The starting design is a 71-residue minibinder with three helices, set against a nucleotidyltransferase domain-containing protein from Synechococcus.

Target sequence: MSQDIAYKKSNKITPWAVTEAKIAQVLERLLLDGSSAKIIIFGSAVRGELQFANDLDLMVIEKNISNRYQEIIRLRKLLSDVLIPIDLVVTTEESFSERSLIPGTIEYQAALQGRVLYEAS

Starting design: LTFYFLFFMELFAKDDNIEKGQELYNQFLDDVEKIVQQRINSDDEDLPIKNEDDLDKIFKDVFEKYKKRLQ

The two are predicted to dock like this:
Amino acid sequence: MSQDIAYKKSNKITPWAVTEAKIAQVLERLLLDGSSAKIIIFGSAVRGELQFANDLDLMVIEKNISNRYQEIIRLRKLLSDVLIPIDLVVTTEESFSERSLIPGTIEYQAALQGRVLYEAS
Amino acid sequence: LTFYFLFFMELFAKDDNIEKGQELYNQFLDDVEKIVQQRINSDDEDLPIKNEDDLDKIFKDVFEKYKKRLQ
Repeated sequence: MSQDIAYKKSNKITPWAVTEAKIAQVLERLLLDGSSAKIIIFGSAVRGELQFANDLDLMVIEKNISNRYQEIIRLRKLLSDVLIPIDLVVTTEESFSERSLIPGTIEYQAALQGRVLYEAS
Repeated sequence: LTFYFLFFMELFAKDDNIEKGQELYNQFLDDVEKIVQQRINSDDEDLPIKNEDDLDKIFKDVFEKYKKRLQ
């Protein structure tokens, strides 16, 4: 089982491999930032397929967003010192609550398959 | 969008200087952010960022400038 990790990531281990330690660093930065209402990782990192993960699928859910595309860039800058590629989705609590019930959306996948790292009370 | 992260991080990895790659990646993101801000502040209805494809095009245009500088 664990030997497949090195074999399937070709013959090279890079400093940007997706690891639990780096996921914890992502969470730390997002919590210090304070804008996240809920944080979910999903995709191959959650399916027990870290050896096949080329990136971390990350959903950041915020209470309000003034401009989603500015927020995407802001969060990418915030997370840029964690050495992993992040596939970032930024959305609101309202949009998430609606779209997580619609099969085929990224929100549905995150809600069904994801691992909640943080949820504000 | 992870392509841009990997491109910049690998750029100086051979020189054991990942910090330089991080610096350029952040500068690249700053340049993209400036364009996004300009379009948000513009009252031109035909220029707003309507979807992620519009954002991706901005990333690609800025990236081409960086590719030229690095040649």

Binder helix 1 lies over the target's Trp16 and its stretch from Leu83 to Asp87. Helix 2 runs along the target helix bearing Gln70, Ile73, Arg76, Lys77 and Ser80, while helix 3 and the loop before it meet target Arg68 and Tyr69. All structures and outcomes here come from computation, not from experiment.

Is Q22I with E52D something I'd regret ordering, binding-wise?

Prediction: No, the pair improves binding. In helix 2, Gln22 rests on target Leu83; Ile22 keeps that contact and adds target Asp81, and its hydrocarbon side chain plausibly suits the leucine better. In helix 3, Asp52 retains the glutamate's salt bridge to target Arg68 and gains a backbone hydrogen bond to Tyr69. Binder Thr2 leaves target Asp55. Either replacement could be responsible, and both enter the running best.

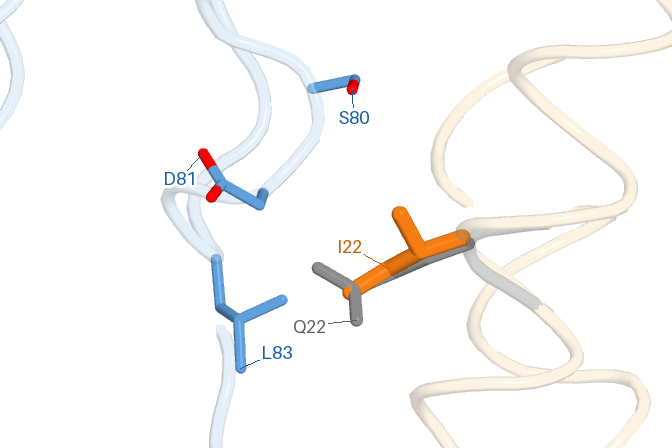
Q22I beside target Ser80, Asp81 and Leu83, with the old side chain gray, the new one orange and target residues blue. In every panel, a dashed line is a polar contact in that particular model; the text follows the consensus of the predictions, so the two can differ.

Pick the right word for the F5D variant's binding: stronger or weaker?

Prediction: Neither; about equal. Phe5 in helix 1 covers target Leu83, Ile84 and Pro85, whereas the small, charged aspartate only grazes Ile84 to Ile86. Binder Met9 and Ala13 pick up target Leu83 and Trp16, respectively, which may compensate. Phe5 stays.

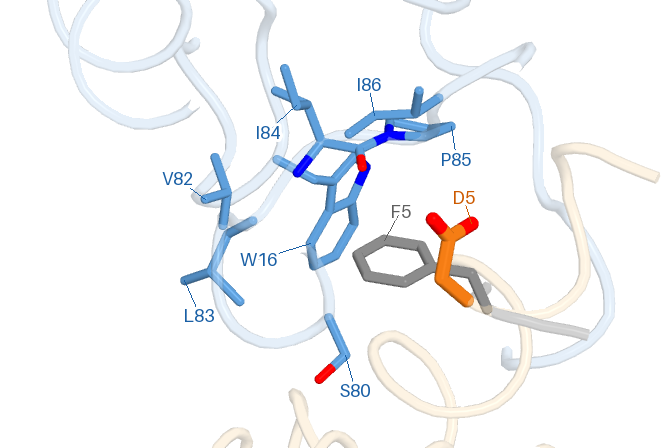
F5D near target Leu83, Ile84, Pro85 and Ile86.

Relative to the running best, is the F5Y variant a tighter or a looser binder?

Prediction: Neither; affinity roughly matches. Tyrosine still lies on target Ile84 and Pro85 and adds a hydrogen bond to the Val82 backbone, but both it and binder Ile22 lose target Leu83. The trade seems even, and is not adopted.

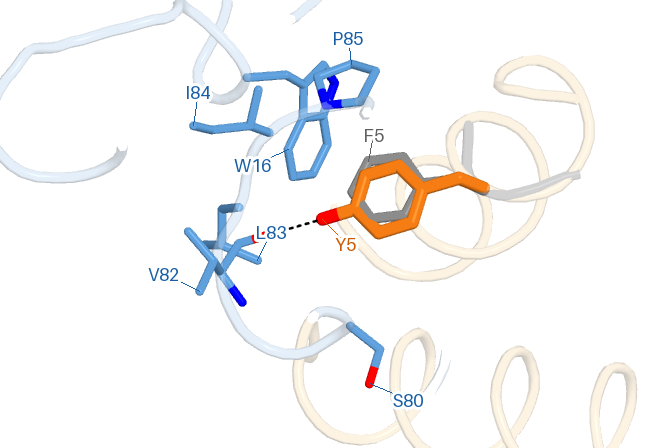
F5Y near target Val82, Leu83, Ile84 and Pro85.

For my report, what is the expected effect of Q37M on binding?

Prediction: Essentially none. Gln37 in helix 2 now only brushes target Gln70. Methionine settles against it, but binder Ile40 loses its own contact there, perhaps cancelling the gain. The running best stands.

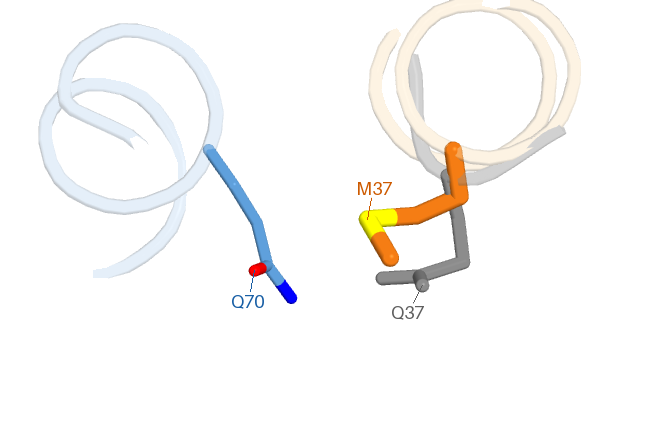
Q37M beside target Gln70.

Give me a call on L6V, L29Q and N51W together: keep, cut, or indifferent?

Prediction: Cut; binding worsens sharply. Leu6 normally sits on target Trp16 and Pro85, Leu29 on Arg76 and Lys77, and the loop residue Asn51 just reaches Tyr69. The candidate has no reliable placement, so its contacts are unknown. Shrinking one leucine and making the other polar could weaken the packing of both helices.

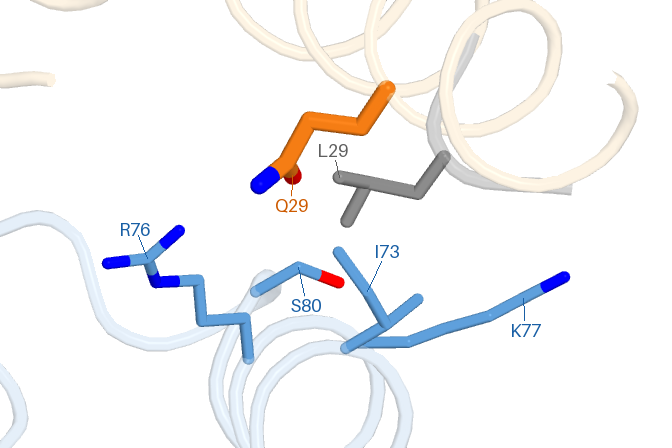
L29Q near target Ile73, Arg76, Lys77 and Ser80.

Is the combination of L29I, D30H and Q37R harmful or helpful to the complex?

Prediction: Very harmful, so it is dropped. Ile29 preserves the leucine's contacts, but His30 gives up the aspartate's salt bridge to target Lys77, and Arg37 brings a positive charge close to that lysine. Trading attraction for repulsion probably outweighs the extra packing gained on target Trp16 and Lys77.

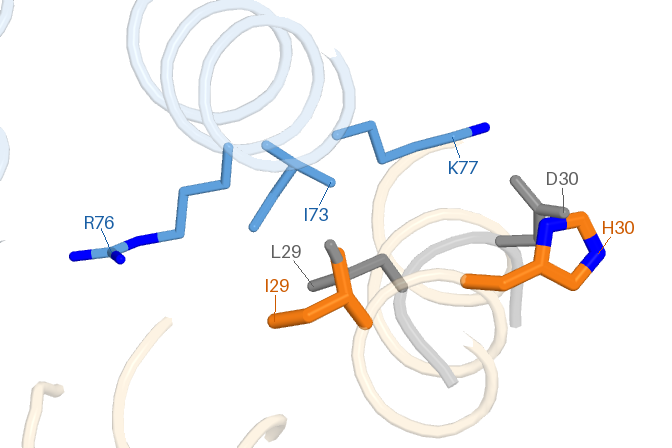
L29I and D30H near target Ile73, Arg76 and Lys77.

Would I regret ordering L29F with N51M?

Prediction: Probably; binding gets much worse. The model cannot position this candidate with confidence, and it is discarded. A rigid ring may fit poorly where Leu29 meets target Arg76 and Lys77, though the methionine replacing Asn51 near target Tyr69 could also matter.

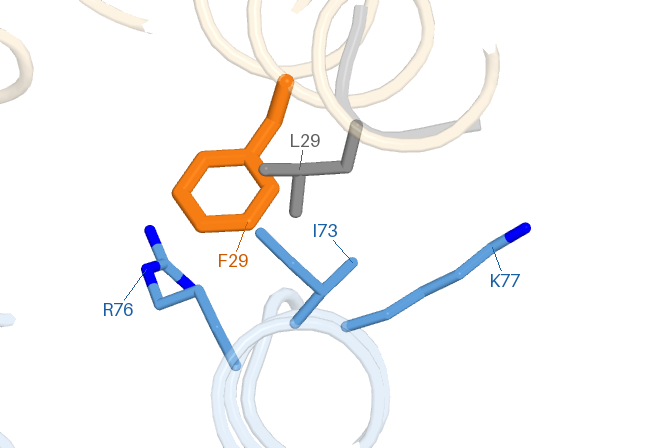
L29F near target Ile73, Arg76 and Lys77.

Stronger or weaker: which word fits the candidate with Y25D, N26E and N51F?

Prediction: Far weaker, and it is set aside. In helix 2, Tyr25 leans on target Ser80 and Asn26 hydrogen-bonds to it. No dependable pose emerges after the change. Placing two acids near target Asp81 may be unfavorable, but their effect cannot be separated from that of binder Phe51.

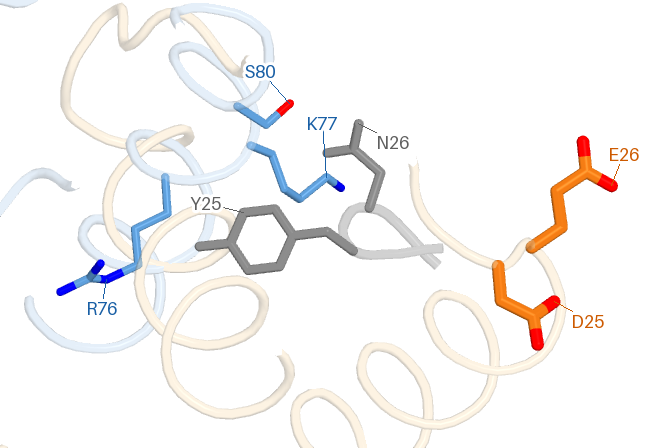
Y25D and N26E, laid onto the earlier design's pose, near target Arg76, Lys77 and Ser80.

Does E33P make a tighter or a looser binder than the running best?

Prediction: Much looser. Glu33 lies against target Ile73 and forms a salt bridge with Lys77; proline keeps only the Ile73 contact. Binder Ile22, Val36 and Ile40 also lose contacts, which suggests that proline, lacking a backbone hydrogen-bond donor, distorts helix 2. Glu33 stays.

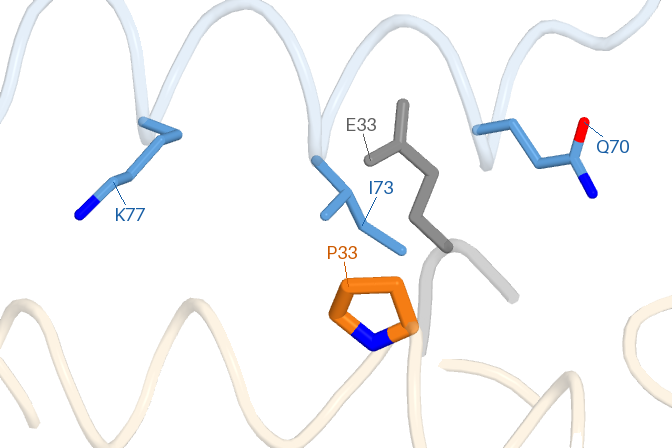
E33P near target Gln70, Ile73 and Lys77.

In short, what is the expected effect of L1S?

Prediction: It should enhance binding. At the binder's amino terminus, Leu1 scarcely reaches target Arg76, and serine lightly touches both Arg76 and Asp87. A small polar residue may suit these charged neighbors, although such faint contacts explain little. Ser1 joins the running best.

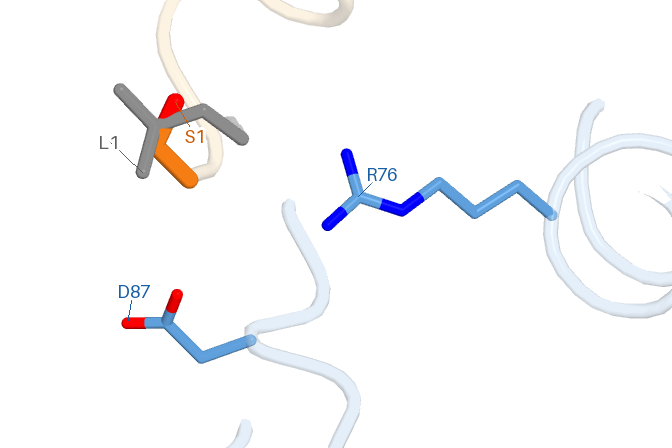
L1S near target Arg76 and Asp87.

What is the call on K60Y with E64L: keep, cut, or indifferent?

Prediction: Indifferent; binding is flat. Neither helix 3 position makes a lasting contact with the target before or after, so the new hydrophobic groups seem to have nothing to engage. Neither is adopted.

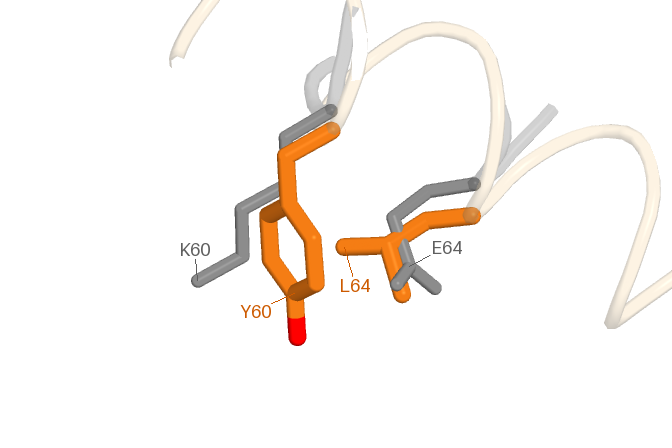
K60Y and E64L, with no target residue close enough to be drawn.

Are T2F, M9I and L29P together harmful or helpful?

Prediction: Severely harmful. Thr2 nestles among target Asp55, Pro85, Ile86 and Asp87, Met9 rests on Trp16, and Leu29 on Arg76 and Lys77. The candidate's pose is too uncertain to read. Phenylalanine may crowd the threonine's site, and proline may kink helix 2. All three are dropped.

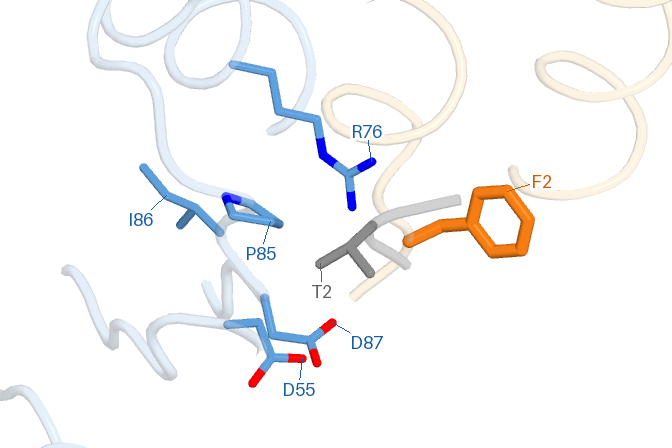
T2F, laid onto the earlier design's pose, near target Asp55, Arg76, Pro85, Ile86 and Asp87.

Is the set of L6F, D52T and L55V an order I'd regret?

Prediction: Probably; binding gets worse. Phe6 still meets target Trp16 and Pro85, and Val55 still meets Tyr69. Thr52 makes a backbone hydrogen bond to target Tyr69 but loses the aspartate's salt bridge to Arg68. That loss may contribute, as may contacts shed by binder Thr2, Glu10 and Val32. The set is rejected.

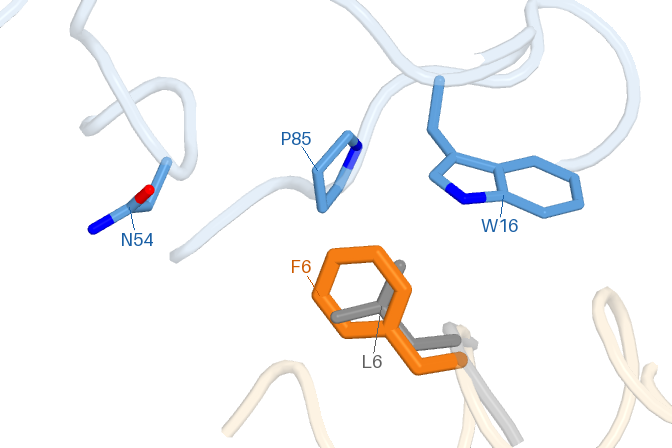
L6F near target Trp16, Asn54 and Pro85.

With I18L, Q37K and P48E, is binding stronger or weaker?

Prediction: Stronger. In helix 2, Leu18 rests on target Pro15 in place of the isoleucine's Trp16 and Leu83, while the long Lys37 lies against target Gln70, which glutamine only skimmed. Loop position 48 has no persistent target contact either way, and binder Glu10 loses a hydrogen bond to target Trp16. These contacts do not clearly explain the gain. All three replacements carry forward.

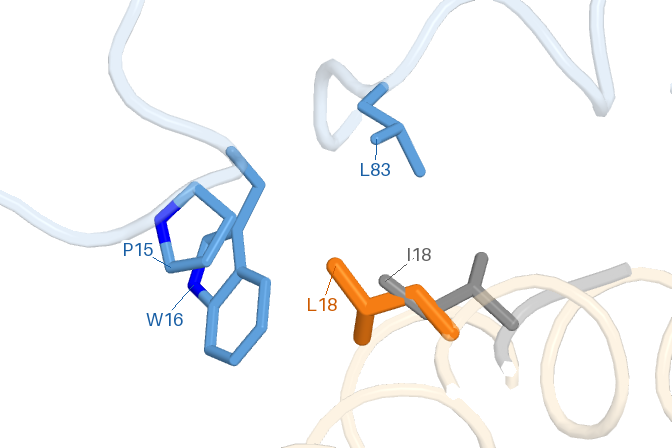
I18L near target Pro15, Trp16 and Leu83.

Against the running best, is the candidate with L29W and N51W tighter or looser?

Prediction: Far looser. Trp29 keeps target Arg76 but loses Lys77, and Trp51 packs against target Tyr69 where Asn51 now makes a backbone hydrogen bond. Binder Thr2, Leu6 and Ile22 lose contacts too, suggesting that the bulky rings shift the binder. Neither is kept.

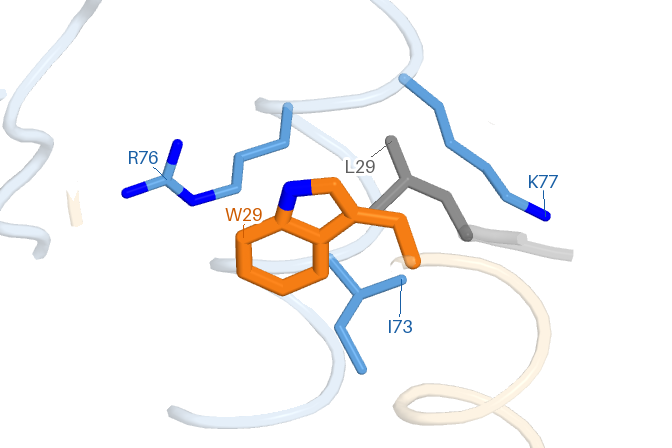
L29W near target Ile73, Arg76 and Lys77.

Briefly, what should I expect from M9E, E10L and I22V?

Prediction: Diminished binding. Met9 covers target Trp16 and Leu83, and Glu10 touches Trp16; neither successor holds a steady contact. The shorter Val22 keeps target Asp81 but loses Leu83. Binder Thr2 loses most of its contacts while Tyr4 and Phe12 gain some, so helix 1 appears to reseat, perhaps because a charge at position 9 suits this hydrophobic patch poorly. The running best stands.

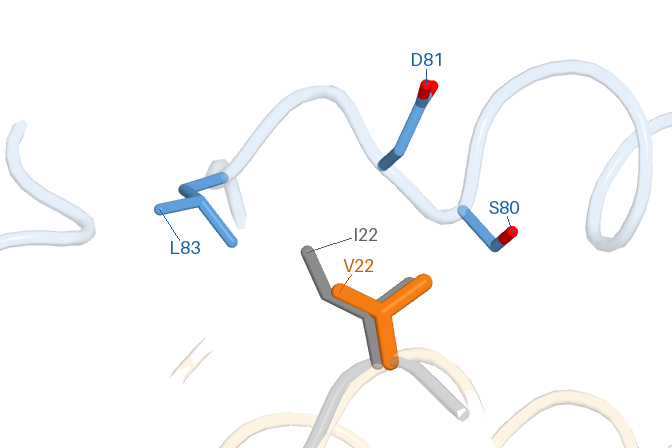
I22V near target Ser80, Asp81 and Leu83.

Keep, cut, or indifferent on M9L?

Prediction: Indifferent; binding is flat. Leucine holds target Trp16 but lacks the methionine's reach to Leu83. Binder Leu18 gains target Trp16, while Thr2 leaves Asp55. Either hydrophobic side chain seems adequate, and Met9 stays.

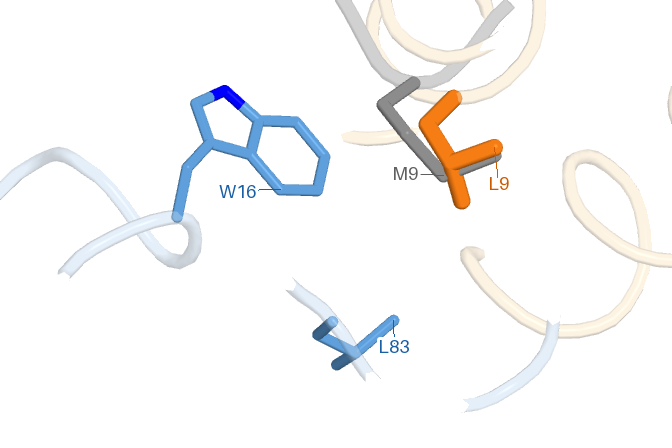
M9L near target Trp16 and Leu83.

Is E10R harmful or helpful to the complex?

Prediction: Neither; roughly neutral. Arginine rests on target Trp16, as glutamate does, and adds a salt bridge to target Asp4. Such a bridge may be worth little where water competes for the charges. Glu10 stays.

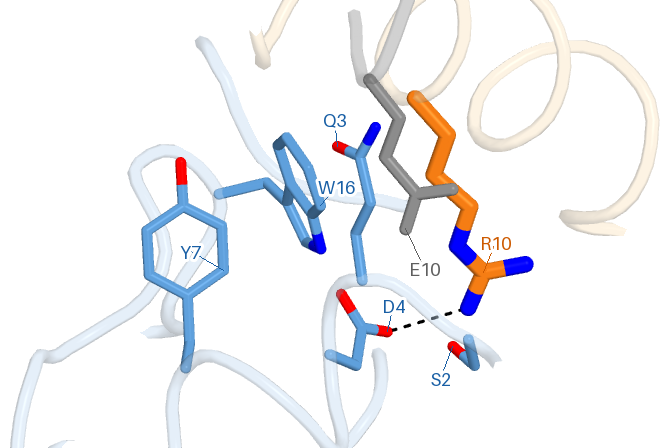
E10R near target Gln3, Asp4, Tyr7 and Trp16.

Would I regret ordering S1L with K37I?

Prediction: Probably; binding gets worse. Leu1 packs against target Arg76 but gives up the serine's light touch on Asp87, and binder Thr2 leaves target Asp55. Ile37 contacts target Gln70, as lysine does. The decline fits the earlier preference for Ser1, though Ile37 may contribute. Neither is adopted.

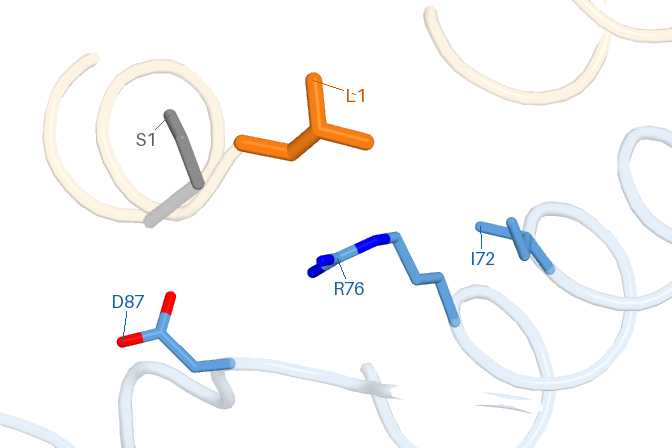
S1L near target Ile72, Arg76 and Asp87.

The best design overall carries L1S, I18L, Q22I, Q37K, P48E and E52D. It has a confidently modelled interface and is predicted to bind far better than the start.

Final design: STFYFLFFMELFAKDDNLEKGIELYNQFLDDVEKIVKQRINSDDEDLEIKNDDDLDKIFKDVFEKYKKRLQ

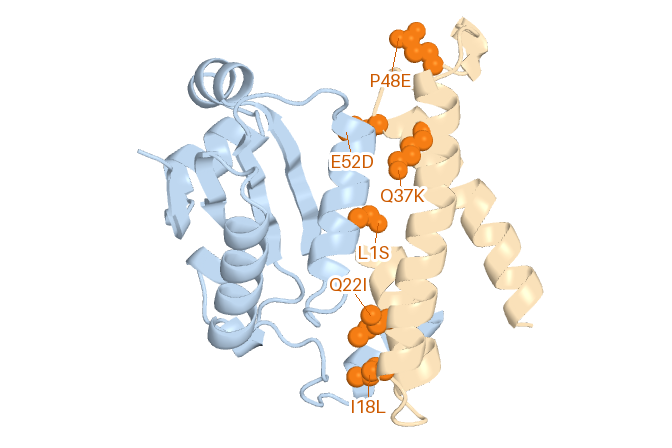
The whole final complex, with the target pale blue, the binder pale orange and side chains that differ from the start as orange spheres.

For this target, the predictions favor an unbroken helix 2 with Leu29 against target Arg76 and Lys77, the acids Asp30 and Glu33 paired with Lys77, and Val32, Val36 and Ile40 lining the target helix. Tyr25 and Asn26 meet target Ser80, and Asp52 supplies an acid for target Arg68. Hydrophobic side chains at binder positions 6, 9 and 22 suit the patch around target Trp16, Leu83 and Pro85, while small polar Ser1 and Thr2 suit the area near target Asp87. Binder positions 5, 10, 60 and 64 tolerate the replacements tried.

The predictions argue against proline in helix 2, losing the salt bridges to target Lys77 or Arg68, and placing a positive charge beside Lys77. Every candidate that replaces binder Leu29 or Asn51 also fares far worse, so both are best left alone, although neither is ever changed on its own.